The target was 5-hydroxyisourate hydrolase from Lecanoromycetidae.

Target sequence: METAGPVQPQPSSIIQTSPTKDPITCHVLDLTTGRPAPSLSVTLTLLRPLGPSTPFKAITNADGRVTKWQGEEGPSLQEMFDNLAEHPDGKLVWALKFETGQYYGEGNTFFPEVEVRFFVFPREGHYHVPLLLGPWSYTTYRGS

Starting binder sequence: SEEADAAYRGVADFLQDGGEYSSIELVVGVAEFIIAALRGGDAEPELLRRLEELLQRYREEAQ

Modelled complex:
């Protein structure tokens, strides 16, 4: 007879059975096609406090999204958020850098890269950054 | 066409992410901007028609 777990005080079992997205995500739509921008290289860097960190890196997937980041040795993005939430006295500044020159070809775009800097409070929930990308203009805003 | 279907799905998926922290009016504006950009190019009329229907649904939600 298998022992039932304790009465669930919260829905933590759902969290434990599914991978979570990283606390910063982005999504890129290529306005030249109306389709997601796959295979776009993106870096994510903590700029404040203490100046630029070692970047996290990713490539947009087939849906034009980044949901998980690759770091070098050191804490994961989630671990950094967890640690920073313990000491939450100021807002952070993060930067996403999209390698748009590589994506379009440097002769085909005004933008060698697009960098978006934004404020983060570590104790808030997830931050999502949509990017409407064209070779000669871009628009971004805070998504869900 | 398959290209038009793929583009529609991509735009629809993109717009679904914008509702919680941005106003619905912003999402309407984003949809309007996407459609305007595509009209300036070679987008298929079927794609534009479907996107206009999607835009109308967002406009109704915003009211």
């Amino acid at each position: 007879m298998e022992t039932a777990g304790p009465v669930q005080p919260q829905p933590s079992s759902i969290i434990q059975t599914s991978p979570t997205k990283d606390p910063i995500t982005c999504h890129v739509l290529d306005l030249t096609t109306g389709r997601p921008a796959p295979s776009l290289s993106v870096t994510l860097t903590l700029l404040r406090p203490l100046g630029p960190s070692t970047p996290f890196k990713a490539i947009t997937n087939a849906d034009g999204r980044v949901t998980k980041w690759q770091g070098e040795e050191g804490p994961s993005l989630q671990e950094m958020f967890d640690n920073l939430a313990e000491h939450p006295d100021g807002k952070l500044v993060w930067a996403l850098k999209f390698e748009t020159g590589q994506y379009y070809g440097e002769g085909n775009t005004f933008f060698p890269e697009v960098e978006v800097r934004f404020f983060v409070f570590p104790r808030e929930g997830h931050y999502h950054v949509p990017l409407l990308l064209g070779p000669w203009s871009y628009t971004t805003y805070r998504g869900s | 066409s398959e290209e038009a279907d793929a583009a529609y799905r991509g735009v629809a998926d993109f717009l679904q992410d914008g509702g919680e922290y941005s106003s619905i009016e912003l999402v309407v504006g984003v949809a309007e901007f996407i459609i305007a950009a595509l009209r300036g190019g070679d987008a298929e009329p079927e794609l534009l028609r479907r996107l206009e229907e999607l835009l109308q649904r967002y406009r109704e939600e915003a009211q």

Nothing was measured at the bench, and every structure and effect on binding described here was a computed prediction.

## Variant 1: Val11 to Thr

When Val11 to Thr was introduced into the starting binder, the first working design, the predicted verdict for binding was a large impairment. Val11, on helix 1, had rested against the target's Leu29 and Gly34, whereas the variant could not be placed reliably on the target. Threonine has nearly the shape of valine but swaps a methyl for a hydroxyl, so the likely cost was burying a polar group against a nonpolar patch. Val11 stayed.

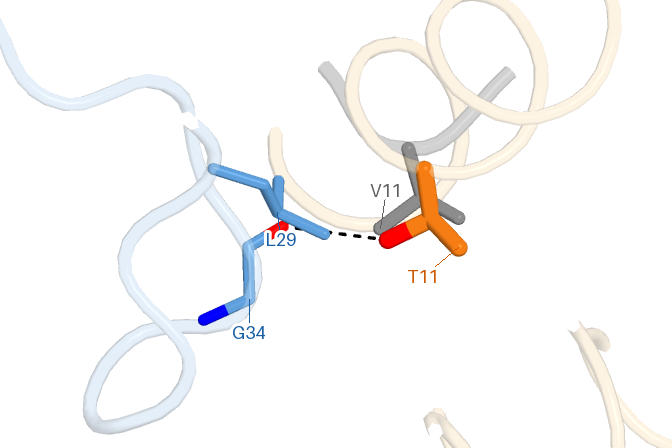
Val11 to Thr beside target Leu29 and Gly34, with the old side chain in gray, the new one in orange and the target's residues in blue. Only one of the repeated predictions is pictured each time, with dashes for its possible hydrogen bonds; the discussion ignores those that don't recur across predictions.

## Variant 2: Asp13 to His

Carrying Asp13 to His, the binder was predicted to bind far more weakly than the working design. Asp13, also on helix 1, had formed a salt bridge with the target's Arg65. No dependable complex emerged with histidine, which lacks the negative charge and presumably could not replace that pairing. The edit was dropped.

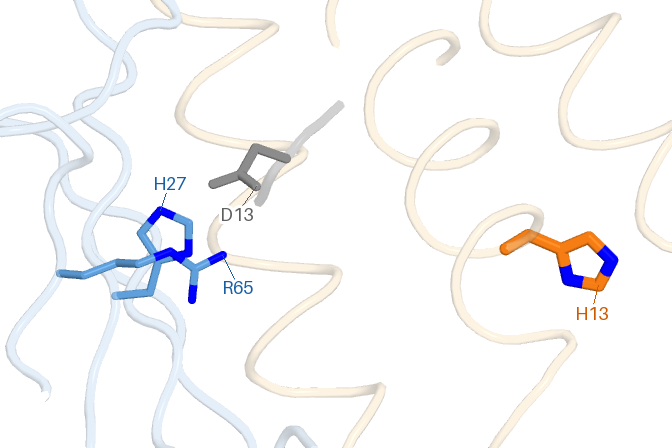
Asp13 to His, with the variant overlaid on the earlier design's pose, near target His27 and Arg65.

## Variant 3: Ser22 to Ala

Against this target, the Ser22 to Ala variant was modelled as a much worse binder than the working design. From the loop between helices 1 and 2, Ser22 had hydrogen-bonded to the backbone of the target's Arg142. With alanine, the binder's position became uncertain. Alanine is serine without its hydroxyl, which suggested that the bond helped anchor the loop in this design, although a change in the loop's preferred shape could also have contributed. Ser22 was retained.

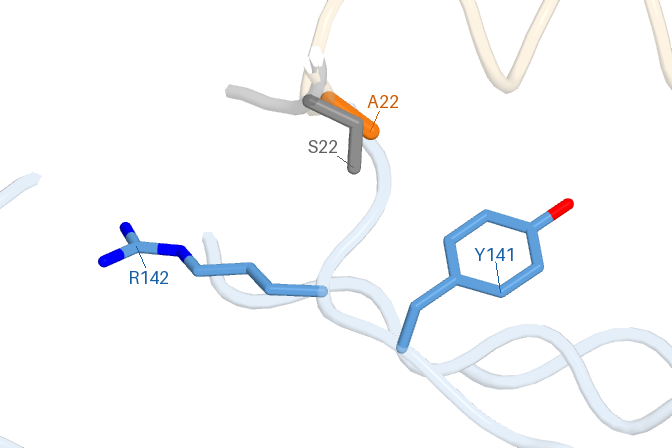
Ser22 to Ala, with the variant superimposed on the earlier design's pose, beside target Tyr141 and Arg142.

## Variant 4: Glu20 to Gln

Binding was computed for Glu20 to Gln, which neither helped nor hurt appreciably. Glu20, near the end of helix 1, had lain against the target's Ser144 and hydrogen-bonded to it through the backbone, while Gln20 only grazed that residue. Glutamine keeps the length of glutamate without its charge, so neither the charge nor the closer contact appeared essential here. The working design kept Glu20.

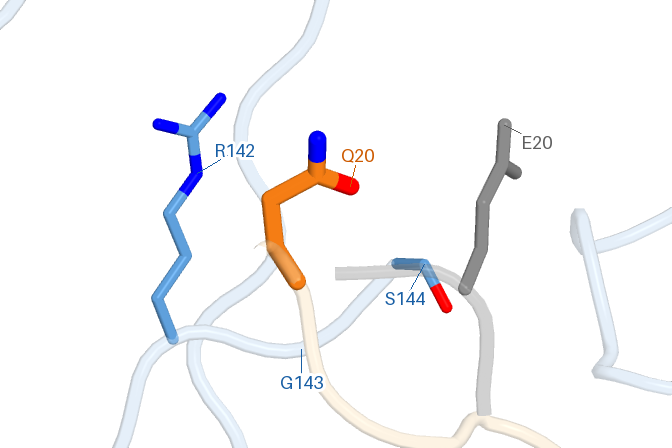
Glu20 to Gln, with the old binder overlaid on the new pose, near target Arg142, Gly143 and Ser144.

## Variant 5: Asp13 to Val

Predicted binding to the target after Asp13 to Val was reduced. The edit removed the carboxylate that had paired with the target's Arg65, and the variant had no trustworthy bound arrangement. As with histidine, the missing negative charge was a plausible cause, though the contacts did not explain why valine cost less. Asp13 remained.

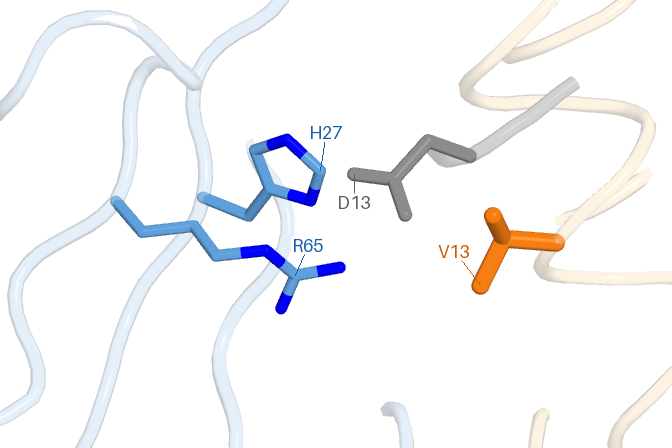
Asp13 to Val, with the variant placed on the earlier design's pose, alongside target His27 and Arg65.

## Variant 6: Tyr21 to Arg

The Tyr21 to Arg variant was built from the working design and was predicted to be by far the weaker binder. Tyr21, at the end of helix 1, had leaned on the target's last residues, Arg142, Gly143 and Ser144. The variant could not be positioned with any certainty. A flexible, charged side chain was probably a poor substitute for a broad aromatic ring, especially near another arginine. The edit was set aside.

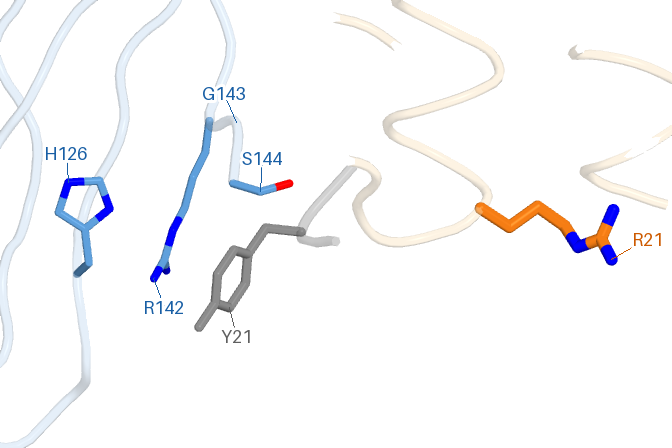
Tyr21 to Arg, with the variant overlaid on the earlier design's pose, among target His126, Arg142, Gly143 and Ser144.

## Variant 7: Gly18 to Leu

When Gly18 to Leu was introduced, the predicted verdict for binding was a large improvement. Gly18, in helix 1, had made only glancing contact with the target's Tyr141, Gly143 and Ser144, and Leu18 merely brushed the target's Pro130.

More changed elsewhere. The binder's Ala6, Ala7 and Tyr21 gained packing against the target's Arg35, Gly34 and His126, respectively. Meanwhile, the binder's Asp17 gave up its packing against target His128 and its backbone hydrogen bonding to target Ser144. Leucine favors a helix much more than glycine does and adds nonpolar bulk, so it may have steadied helix 1 and changed how it sat on the target. Leu18 entered the working design.

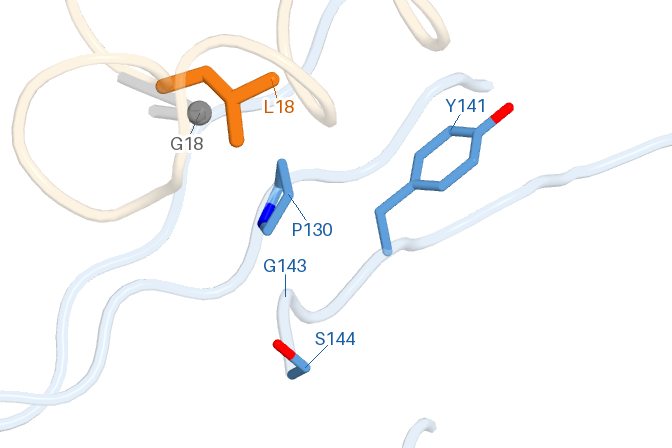
Gly18 to Leu, with target Pro130, Tyr141, Gly143 and Ser144.

## Variant 8: Leu18 to Lys

Carrying Leu18 to Lys, the binder was severely impaired in predicted binding relative to the working design. Leu18 had lightly touched the target's Pro130, and with lysine no reliable complex was obtained. Lysine is also comfortable in a helix, so helix preference alone seemed insufficient. The position probably needed a nonpolar side chain, since a charge is costly to shield from water. Leu18 stayed.

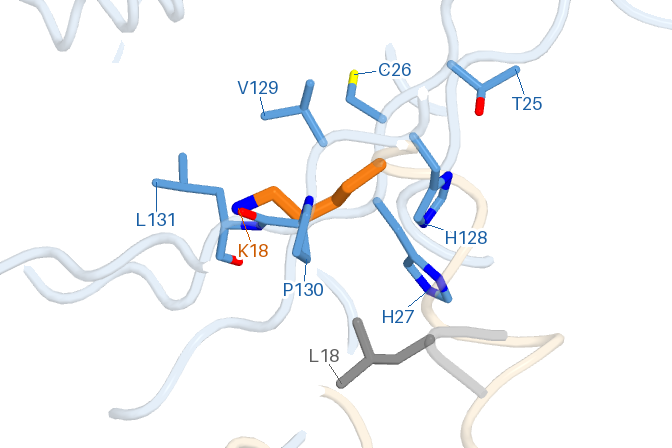
Leu18 to Lys, with the variant superimposed on the earlier design's pose, near target Thr25, Cys26, His27, His128, Val129, Pro130 and Leu131.

## Variant 9: Asp13 to Lys

Toward the target, the Asp13 to Lys variant was computed to be a far worse binder than the working design. Asp13 had paired with the target's Arg65 while sitting close to the like charge of the target's Asp63. Lys13 switched partners, packing against Asp63 and forming a salt bridge with it.

On paper, this relieved a repulsion and replaced the lost salt bridge, but it also put a positive charge in the neighborhood of Arg65. Together with the histidine and valine results, it suggested that pairing with Arg65 was what mattered. Asp13 was kept.

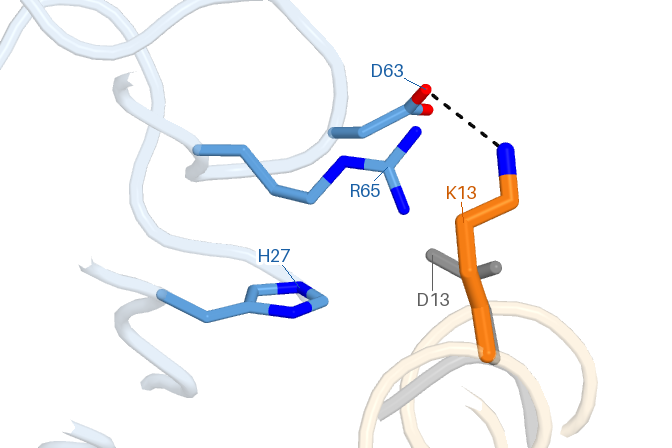
Asp13 to Lys, with target His27, Asp63 and Arg65.

## Variant 10: Gly41 to Asn

Binding was modelled for Gly41 to Asn, and the edit helped. Gly41, on helix 2, had made no consistent contact with the target, whereas Asn41 hydrogen-bonded to the backbone of the target's Leu31. The binder's Ile34 and Ala37 already packed against that leucine, so the new amide plausibly secured the edge of an existing nonpolar contact. Even a hydrophobic residue offers polar partners in its backbone. Asn41 was carried forward.

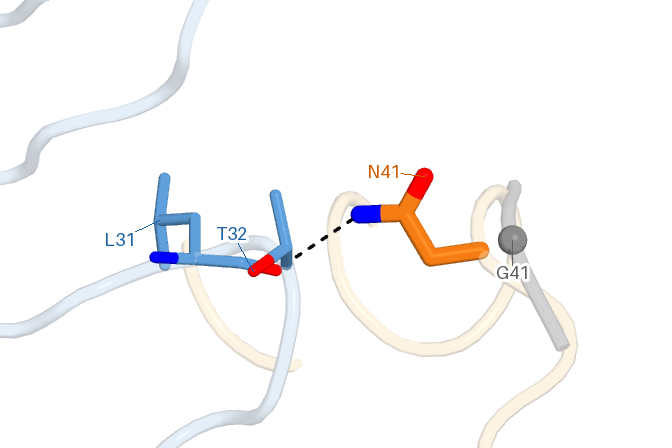
Gly41 to Asn, beside target Leu31 and Thr32.

## Variant 11: Tyr21 to Lys

Predicted binding to the target after Tyr21 to Lys was sharply reduced. In the working design, Tyr21 now packed against the target's His126 and His128 and hydrogen-bonded to His126. Lys21 only skimmed the target's His126, Gly143 and Ser144. Arginine and lysine had thus both fared badly here, which pointed to a need for the ring, an intolerance of positive charge, or both. Tyr21 remained.

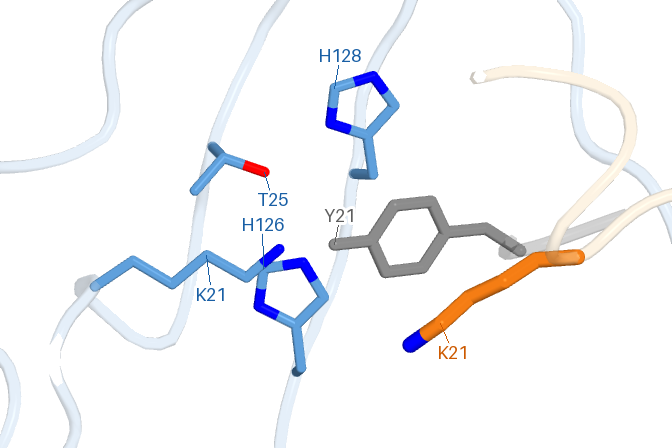
Tyr21 to Lys on the binder, near the target's own Lys21, Thr25, His126 and His128.

## Variant 12: Phe33 to His

The Phe33 to His variant was built from the working design and was predicted to be the stronger binder. Phe33, on helix 2, had rested against the target's Leu132 and Thr139. His33 preserved that packing and added a hydrogen bond to the target's Tyr141. Histidine offers a flat ring with polar nitrogens, which probably suited a spot where nonpolar surface met hydroxyl-bearing side chains. His33 joined the working design.

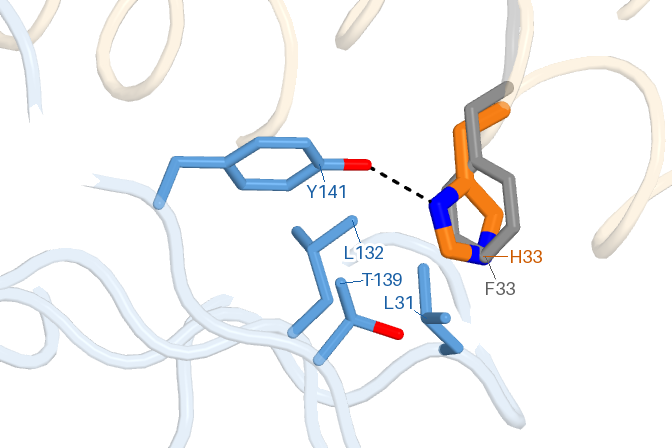
Phe33 to His, with target Leu31, Leu132, Thr139 and Tyr141.

## Variant 13: Arg57 to Glu

When Arg57 to Glu was introduced, the computed verdict for binding was essentially no change. This position lay on helix 3, and neither side chain made lasting contact with the target. Its distance from the interface probably explained why a charge reversal was tolerated here when it had been so costly at binder position 13. Arg57 was retained.

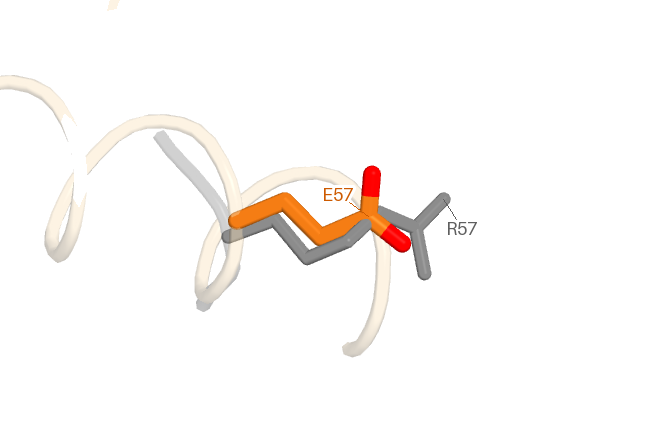
Arg57 to Glu, with no target residue close enough to be drawn.

## Variant 14: Ser23 to Glu

Carrying Ser23 to Glu, the binder was about level with the working design in predicted binding. Ser23, in the loop after helix 1, had only grazed the target's Ser144, and Glu23 did the same. The extra length and charge apparently found neither a useful partner nor an obstacle. The edit was not adopted.

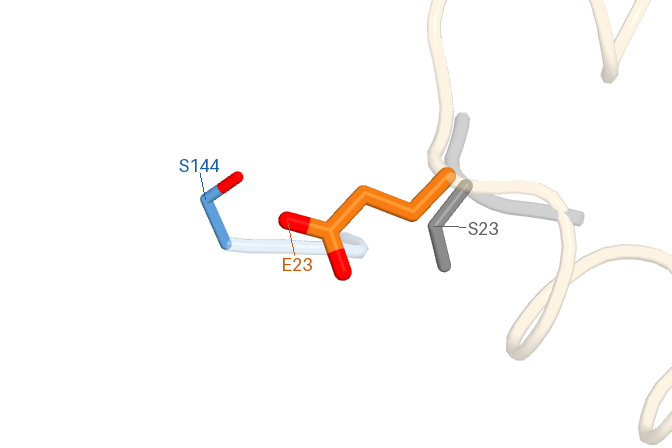
Ser23 to Glu, beside target Ser144.

## Variant 15: Leu18 to Met

Against the target, the Leu18 to Met variant was predicted to be about as good a binder as the working design. Leu18 by now packed against the target's Pro130, and Met18 did likewise, while the binder's Phe14 gained contact with the target's Leu131. Methionine and leucine are both nonpolar, similar in size and well suited to helices, supporting the idea that these properties mattered more than exact shape. Leu18 stayed.

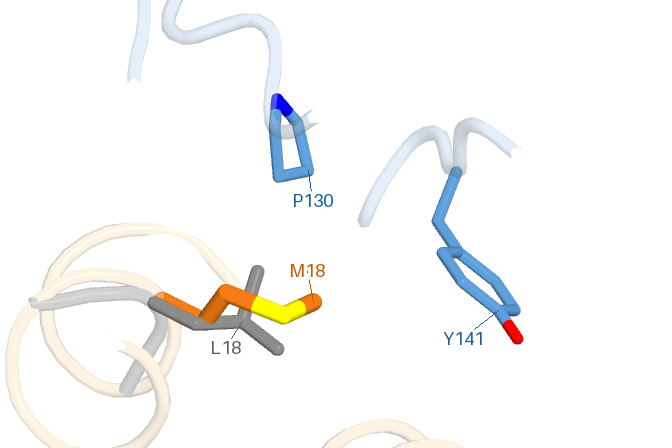
Leu18 to Met, with target Pro130 and Tyr141.

## Variant 16: Ser22 to Gly

Binding was computed for Ser22 to Gly, which made little difference either way. In the working design, Ser22 no longer bonded to the target's Arg142 and only brushed its Gly143 and Ser144. Gly22 formed a backbone-to-backbone hydrogen bond with Gly143, and the binder's Leu26 gained packing against that same residue.

Alanine had also removed the hydroxyl, at great predicted cost, but in a design where serine still made its hydrogen bond. Glycine's flexibility may also have allowed a loop shape that alanine disfavored. The two edits were made in different backgrounds, so these explanations could not be separated. Ser22 was kept.

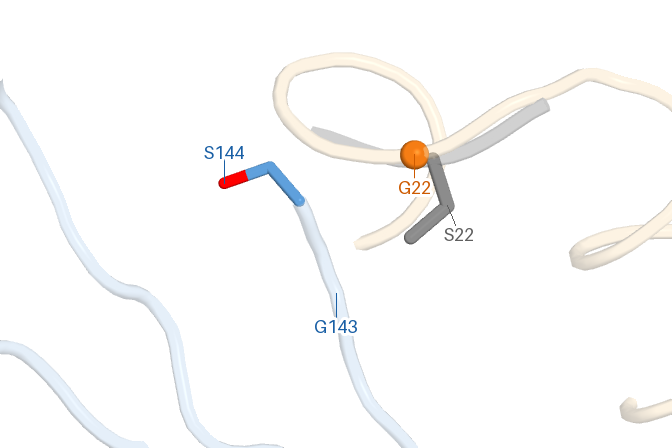
Ser22 to Gly, near target Gly143 and Ser144.

## The final design and the target's preferences

The best design overall carried Gly18 to Leu, Phe33 to His and Gly41 to Asn. It was predicted to bind far better than the starting binder, and its interface was modelled with confidence.

Final binder sequence: SEEADAAYRGVADFLQDLGEYSSIELVVGVAEHIIAALRGNDAEPELLRRLEELLQRYREEAQ

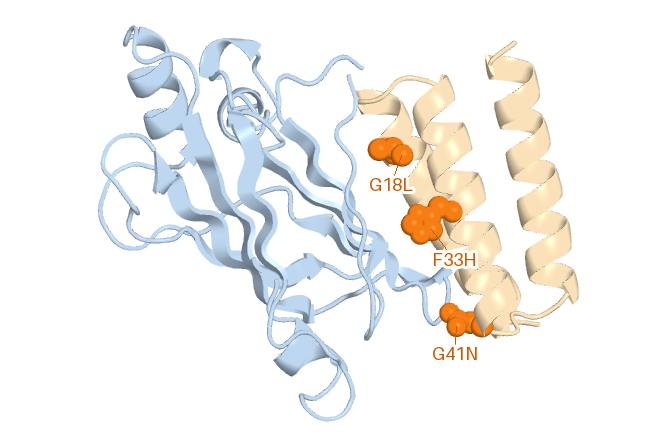
The whole final complex, with the target in pale blue, the binder in pale orange and the side chains that differ from the start as orange spheres.

The predictions favored a nonpolar center spread across helices 1 and 2. The binder's Phe14 lay on the target's strands at His27, Val28, Leu29, Pro130 and Leu132. On helix 2, Leu26 and Val30 met the target's Tyr141, while Ile34, Ala37 and Leu38 together covered its Leu29, Leu31, Gly34 and Leu132. These binder positions were never edited, so their importance was inferred from contacts alone. Among the edited ones, valine was preferred to threonine at 11, and a helix-forming nonpolar residue, leucine or methionine, suited 18.

Around that center, the predictions favored specific polar partners. Binder position 13 did best with aspartate facing the target's Arg65, which the unedited Asp17 also engaged while hydrogen-bonding to target His27 and His128. Position 21 did best with tyrosine, which in the final complex lay against target His126 and His128 and hydrogen-bonded to target Lys21, itself salt-bridged to the binder's Glu20. A ring able to hydrogen-bond to target Tyr141 suited position 33, and an amide reaching the backbone of target Leu31 suited 41.

The edits tried at binder positions 20, 23 and 57 made little predicted difference. The predictions argued against a hydroxyl at 11, loss of the negative charge at 13, glycine or lysine at 18, a flexible positive side chain at 21, and alanine at 22 where serine was bonding to the target's backbone.